# Substitutions in a nanobody against a Caballeronia calidae kinase

A histidine sits in a loop just beyond a strand, at a site otherwise made largely of nonpolar strand and helix residues. The site belongs to a serine/threonine protein kinase from Caballeronia calidae, and the sequence shown may be a single domain of it.

Target: MYSMGIYFLEILLEPIPGDGWTGAARFSRRDDYKRHADVPKAVFPSHIVRPTKGSAEAAIADWARGLVETSADVVEASLRLAGEA

Starting nanobody: QVQLQESGGGLVQAGGSLRLSCAASGSTLSFPIMGWYRQAPGKEREFVAGINFFGRTNYADSVKGRFTISRDNAKNTVYLQMNSLKPEDTAVYYCAVTLAAFSLGVASREKLYQYWGQGTQVTVSS

Predicted complex (target, then binder):
Amino acid sequence: MYSMGIYFLEILLEPIPGDGWTGAARFSRRDDYKRHADVPKAVFPSHIVRPTKGSAEAAIADWARGLVETSADVVEASLRLAGEA
Amino acid sequence: QVQLQESGGGLVQAGGSLRLSCAASGSTLSFPIMGWYRQAPGKEREFVAGINFFGRTNYADSVKGRFTISRDNAKNTVYLQMNSLKPEDTAVYYCAVTLAAFSLGVASREKLYQYWGQGTQVTVSS
């Protein structure tokens, strides 16, 4: 789990048989962990593929940091929807 | 502006097969979840199947073993292969997608799905 200002970031890795590793970024709000209820989370798949688990994690983490800078409104909208589900 | 285009509906005899397609456009982000709902006359809309970006699936009990959902991530397209069709499968089938997801699971809750197609009619005669 990575800390990014008001967000926590998790990198969810998936093996691709024969093709290496891909994955997604999962965001949550730091402040939501102050309660007993399930914390809302939003998952954003990447198109990144790398030969190793570690190289995939590093690349997807860098991409996810950029996502907050360019699409914070989408991240917040997704977290709000996840909290209502 | 997300737009969904469904195709593949029609009339088929019981025991037959149909393949539905739905192409999604108008988003720069990939859809974490794509799925299918259906609504029969006089009934509430119900979940049929969903698939996440990595190929994990969820099916309604009534279609397990008969229907197969798949997706082509390069085309932003979701498919529903419907085999062993029954008259009870007669409905309007709706494609649905969302940019929101809360896990690697495939949610069946209608509220999670942000964008909906206009629907395609599937009619199964006996």

Every structure and binding outcome here is computed, not measured. Numbering is sequential along each chain, with no antibody scheme. Substitutions are always in the binder, and each variant is compared with the parent, the best design so far.

## p.Pro32Tyr

Pro32 in CDR1 rests on target Pro45. If tyrosine replaces it, does predicted binding go down?

Yes, it drops. No reliable pose emerges, perhaps because the larger ring does not fit.

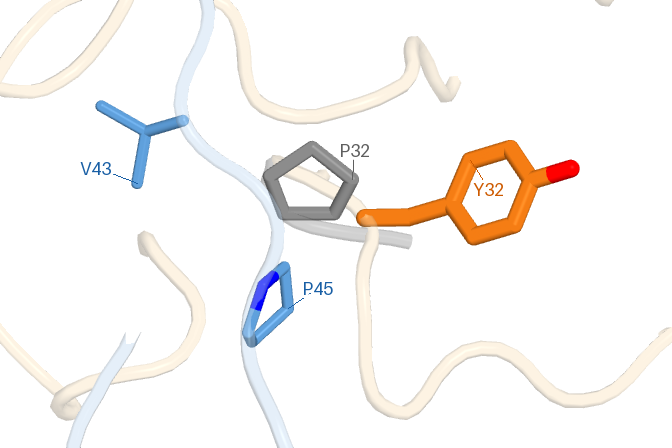
p.Pro32Tyr overlaid on the parent's pose near target Val43 and Pro45, with the old side chain gray, the new one orange and target residues blue. These views use one predicted model apiece and draw its polar contacts as dashes; a bond that most other predictions lack is treated as absent in the text.

## p.Leu99Tyr and p.Leu112Phe

In CDR3, Leu99 grazes target Val43, Phe44 and Ser78, and Leu112 grazes target Leu81. Would tyrosine at 99 and phenylalanine at 112 likely compromise the modelled hold?

Unlikely; it would probably tighten greatly, and this variant becomes the parent. Tyr99 forms a backbone hydrogen bond with target Val43, replacing the one from binder Ala101, and lies against target Phe44 and Val74. Phe112 meets target Ala85. The rings plausibly fill nonpolar space better, though neither can be credited alone.

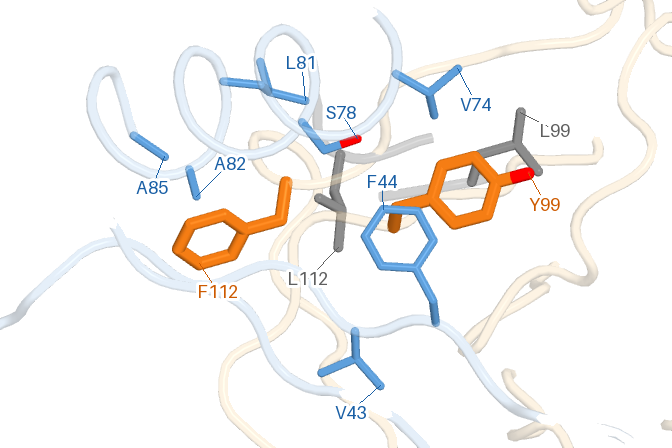
p.Leu99Tyr and p.Leu112Phe with target Val43, Phe44, Val74, Leu81 and Ala85.

## p.Ala101Gly

Ala101 in CDR3 now touches target Val43 and hydrogen-bonds, backbone to backbone, with target Lys41. Does glycine leave predicted affinity intact?

No, affinity actually increases, and Gly101 is carried forward. It only brushes those residues, but binder Phe102 settles against target Leu12 and Val43. Glycine's freedom may permit that shift, apparently outweighing lost hydrogen bonds to the backbone at 101 and 102.

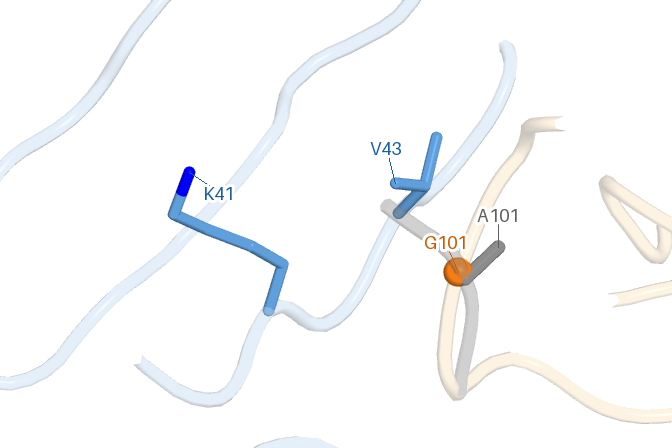
p.Ala101Gly with target Lys41 and Val43.

## p.Phe112Ala

Phe112 covers target Ala82 and Ala85. If it shrinks to alanine, does computed binding go down?

Yes, it drops. Ala112 scarcely reaches target Leu81 and Ala85, and a new hydrogen bond from binder Arg109 to the Ala85 backbone does not compensate. This patch seems to need a larger partner.

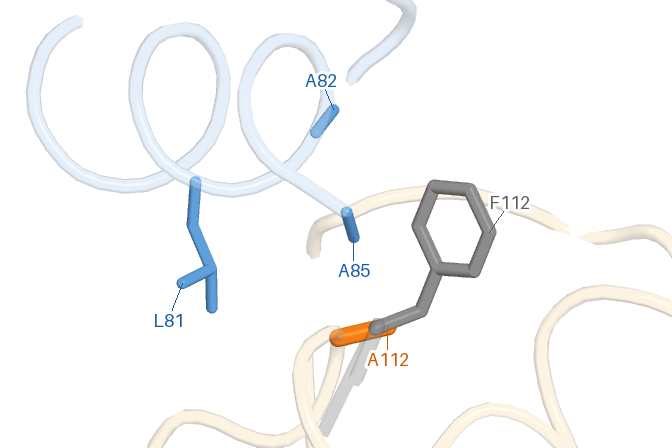
p.Phe112Ala with target Leu81, Ala82 and Ala85.

## p.Thr98Ile

Thr98 in CDR3 makes only glancing contact with target Leu81. Would isoleucine likely compromise the predicted hold?

Yes, severely. The variant finds no dependable pose. So faint a contact does not explain this; threonine may help shape the loop.

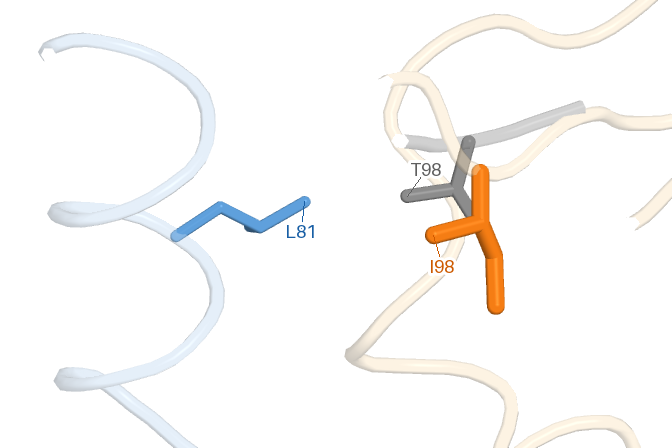
p.Thr98Ile overlaid on the parent's pose beside target Leu81.

## p.Ser30Thr and p.Ala100Pro

Ser30 in CDR1 hydrogen-bonds to target His47, and Ala100 in CDR3 rests on target Ala82. Do threonine at 30 and proline at 100 leave predicted affinity intact?

No, affinity drops sharply, and the pose is uncertain. Proline could distort CDR3, or threonine's methyl could crowd the histidine; their effects cannot be separated.

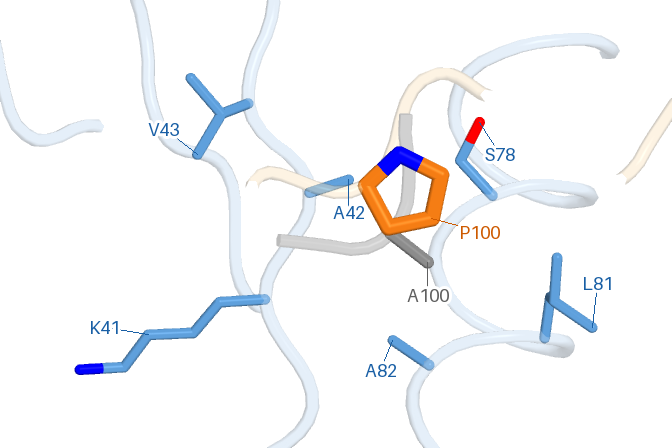
p.Ala100Pro with target Val43, Ser78, Leu81 and Ala82.

## p.Ser30Phe and p.Gly101Ala

Ser30 bonds to target His47, while Gly101 skims target Lys41 and Val43. With phenylalanine at 30 and alanine back at 101, does modelled binding go down?

Yes, steeply. Phe30 trades the hydrogen bond for packing against target Pro45 and His47, and binder Phe53 loses His47. Ala101 regains its backbone bond to Lys41 as binder Phe102 leaves target Leu12 and Val43. Both substitutions probably contribute.

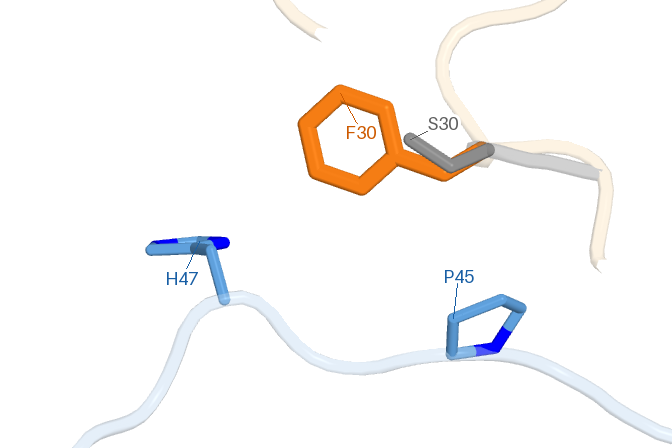
p.Ser30Phe with target Pro45 and His47.

## p.Thr98Trp

Thr98 lies just within reach of target Leu81. Would tryptophan likely compromise the computed hold?

Yes, badly, with no credible pose. Like isoleucine, it is larger than threonine and lacks the hydroxyl, and either difference might unsettle the loop.

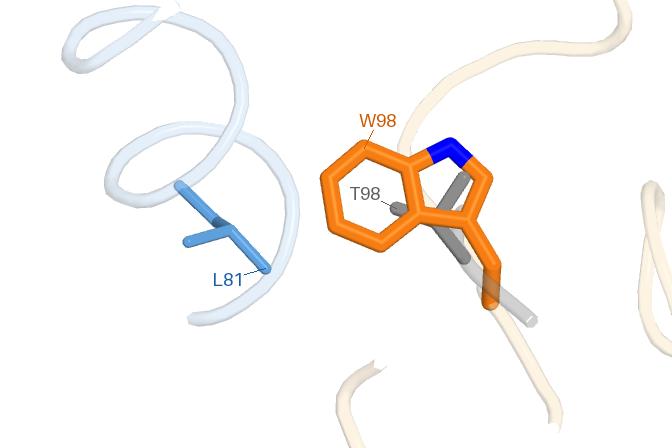
p.Thr98Trp with target Leu81.

## p.Arg56Glu

Arg56 in CDR2 forms a salt bridge with target Glu14. Does glutamate leave predicted affinity intact?

No, affinity falls a long way. Glu56 keeps no stable contact with the target, presumably because attraction has turned into repulsion between two acids.

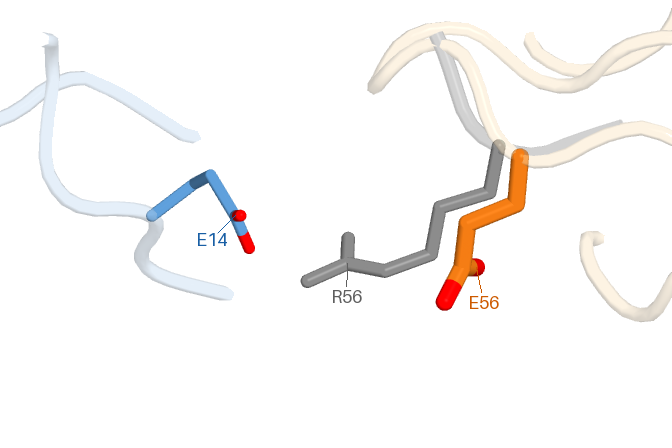
p.Arg56Glu with target Glu14.

## p.Gly101Ile

Gly101 sits lightly beside target Lys41 and Val43. If isoleucine goes in, does predicted binding go down?

Yes, it drops. Ile101 bonds to the Lys41 backbone and touches Val43, but binder Phe102 moves from target Leu12 and Val43 to Lys41. As with alanine, a side chain here seems to keep that ring from its better seat.

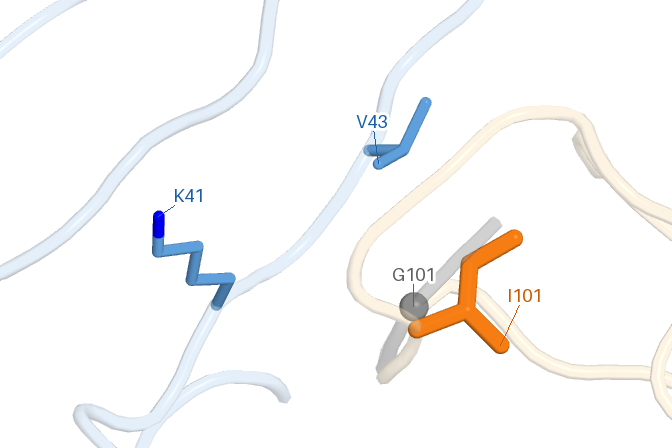
p.Gly101Ile with target Lys41 and Val43.

## p.Phe53Tyr

Phe53 in CDR2 leans on target Pro45 and His47. Would tyrosine likely compromise the modelled hold?

Yes, substantially. Tyr53 keeps Pro45 and hydrogen-bonds to the backbone of target Ser46, but loses His47. Accommodating the hydroxyl may pull the ring from a better position.

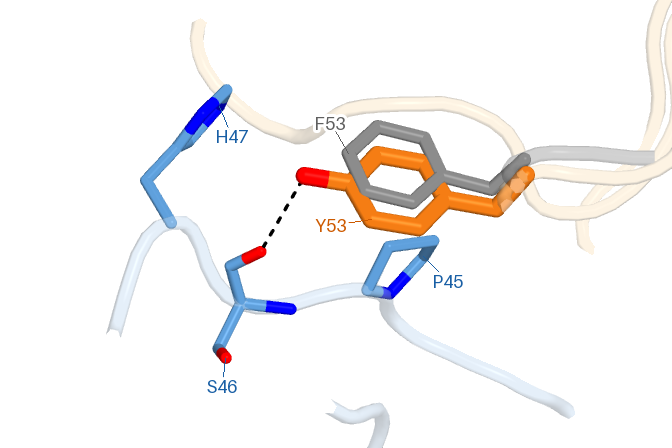
p.Phe53Tyr with target Pro45, Ser46 and His47.

## p.Ser30Leu and p.Arg56Tyr

Ser30 pairs with target His47, and Arg56 with target Glu14. Do leucine at 30 and tyrosine at 56 leave computed affinity intact?

No, affinity drops heavily. Leu30 contacts target Pro45 and His47 without a hydrogen bond, and binder Phe53 again loses His47. Tyr56 hydrogen-bonds to Glu14 but offers no charge. Either loss could matter.

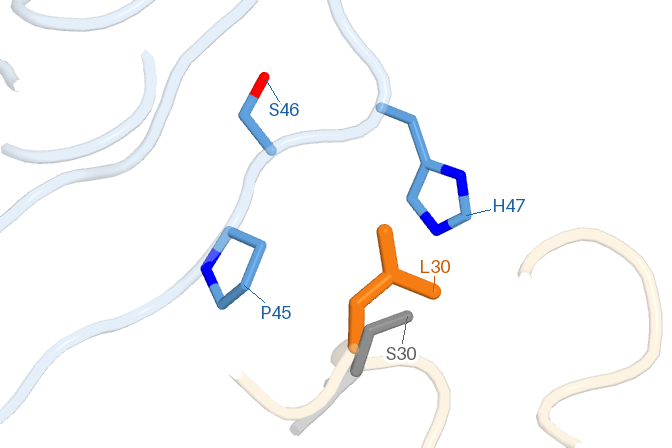
p.Ser30Leu with target Pro45, Ser46 and His47.

## p.Pro32Ile

Pro32 nestles against target Val43 and Pro45 in this parent. With isoleucine there, does predicted binding go down?

Yes, by a wide margin. Ile32 touches the same residues, so the contacts do not explain it. Proline's compact, rigid ring may set the shape of CDR1.

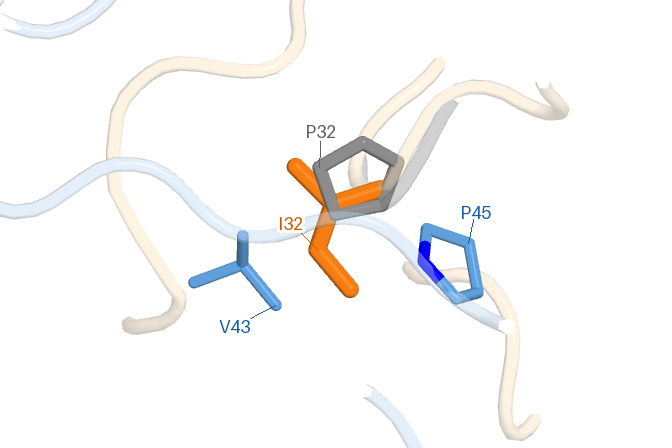
p.Pro32Ile with target Val43 and Pro45.

## p.Pro32Tyr and p.Phe54Thr

Pro32 meets target Val43 and Pro45, and Phe54 in CDR2 lies over target Glu14 and Gly23. Would tyrosine at 32 and threonine at 54 likely compromise the predicted hold?

Yes, severely, leaving no trustworthy pose. Tyr32 alone also lost the pose in the starting design, so threonine's share is unknown.

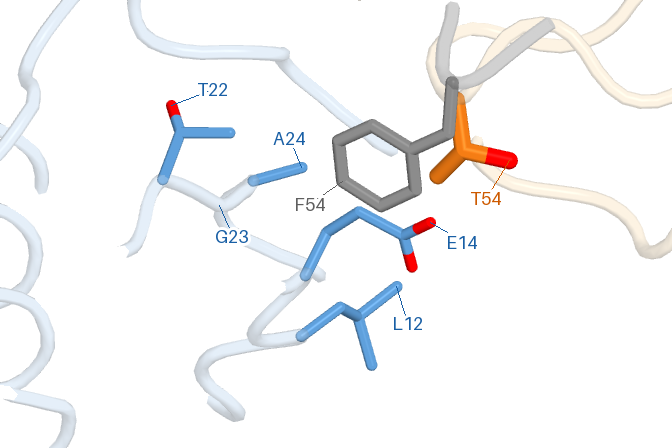
p.Phe54Thr overlaid on the parent's pose near target Leu12, Glu14, Thr22, Gly23 and Ala24.

## p.Phe54Asp

Phe54 spans target Glu14 and Gly23. Does aspartate leave modelled affinity intact?

No, affinity plunges, and no convincing pose remains. A flat ring probably suits the space above a glycine, whereas aspartate covers less and brings negative charge near Glu14.

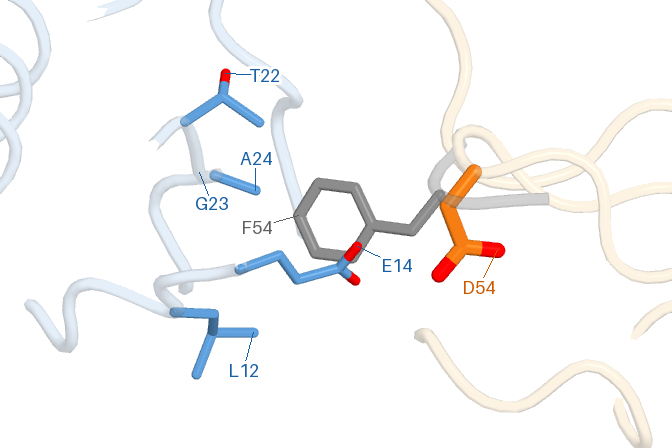
p.Phe54Asp with target Leu12, Glu14, Thr22, Gly23 and Ala24.

## p.Arg56Tyr

Arg56 balances the charge of target Glu14. With tyrosine as the only substitution, does computed binding go down?

Yes, it drops. Tyr56 hydrogen-bonds to Glu14 and rests against it, yet a neutral partner seems a poorer match than a positive one. The steeper fall alongside p.Ser30Leu suggests that Leu30 carries its own cost.

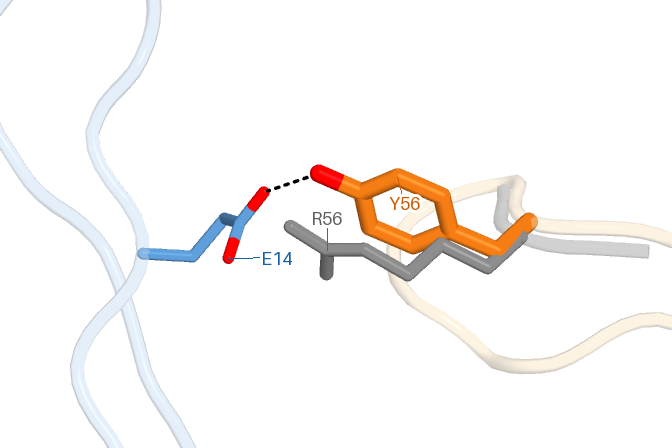
p.Arg56Tyr with target Glu14.

## p.Tyr99Val

Tyr99 bonds to the backbone of target Val43 and fits against target Phe44 and Val74. Would valine likely compromise the predicted hold?

Yes, greatly; the binder has no settled pose. Valine could still make a backbone bond, so the missing ring is the likelier cause.

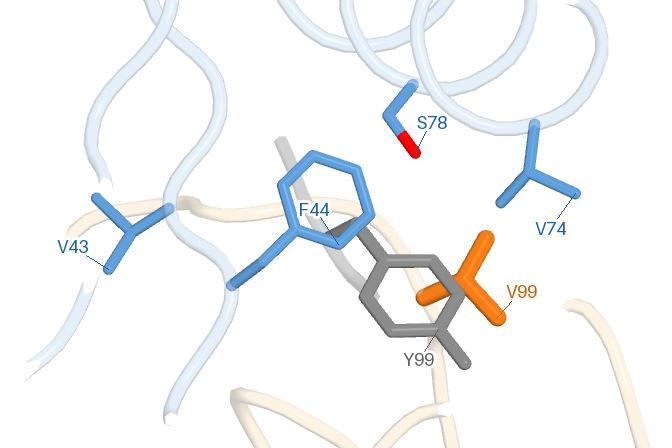
p.Tyr99Val with target Val43, Phe44, Val74 and Ser78.

## What the target wants from a binder

The best design carries p.Leu99Tyr, p.Ala101Gly and p.Leu112Phe. Its modelled interface is confident, and it is predicted to bind far better than the start.

Final nanobody: QVQLQESGGGLVQAGGSLRLSCAASGSTLSFPIMGWYRQAPGKEREFVAGINFFGRTNYADSVKGRFTISRDNAKNTVYLQMNSLKPEDTAVYYCAVTYAGFSLGVASREKFYQYWGQGTQVTVSS

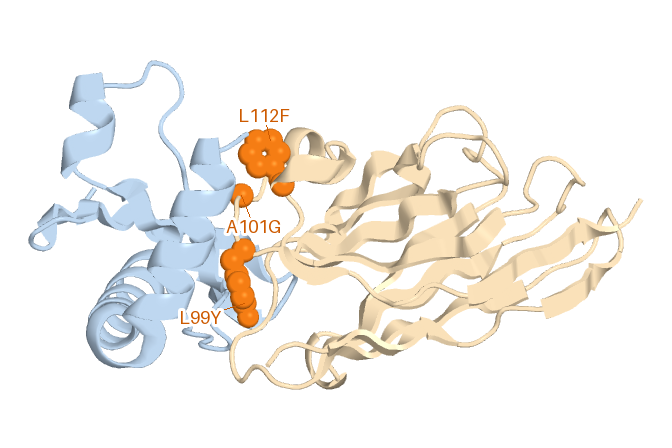
The final complex, with the target pale blue, the binder pale orange and side chains that differ from the start as orange spheres.

The predictions favor aromatic rings on the target's nonpolar patches: binder Tyr99 on Phe44 and Val74, Phe112 on Ala82 and Ala85, Phe53 on Pro45 and His47, and Phe54 over Gly23. They favor glycine at binder position 101, apparently so that Phe102 can reach target Leu12 and Val43. Among polar partners, they prefer binder Arg56 for target Glu14 and the small hydroxyl-bearing Ser30 for target His47.

They also favor keeping binder Pro32 and Thr98, and avoiding acids near target Glu14, bulk at binder position 30, small side chains at 99 and 112, and a hydroxyl on the ring at 53. An added hydrogen bond does not by itself improve predicted binding here, especially when a ring loses its place.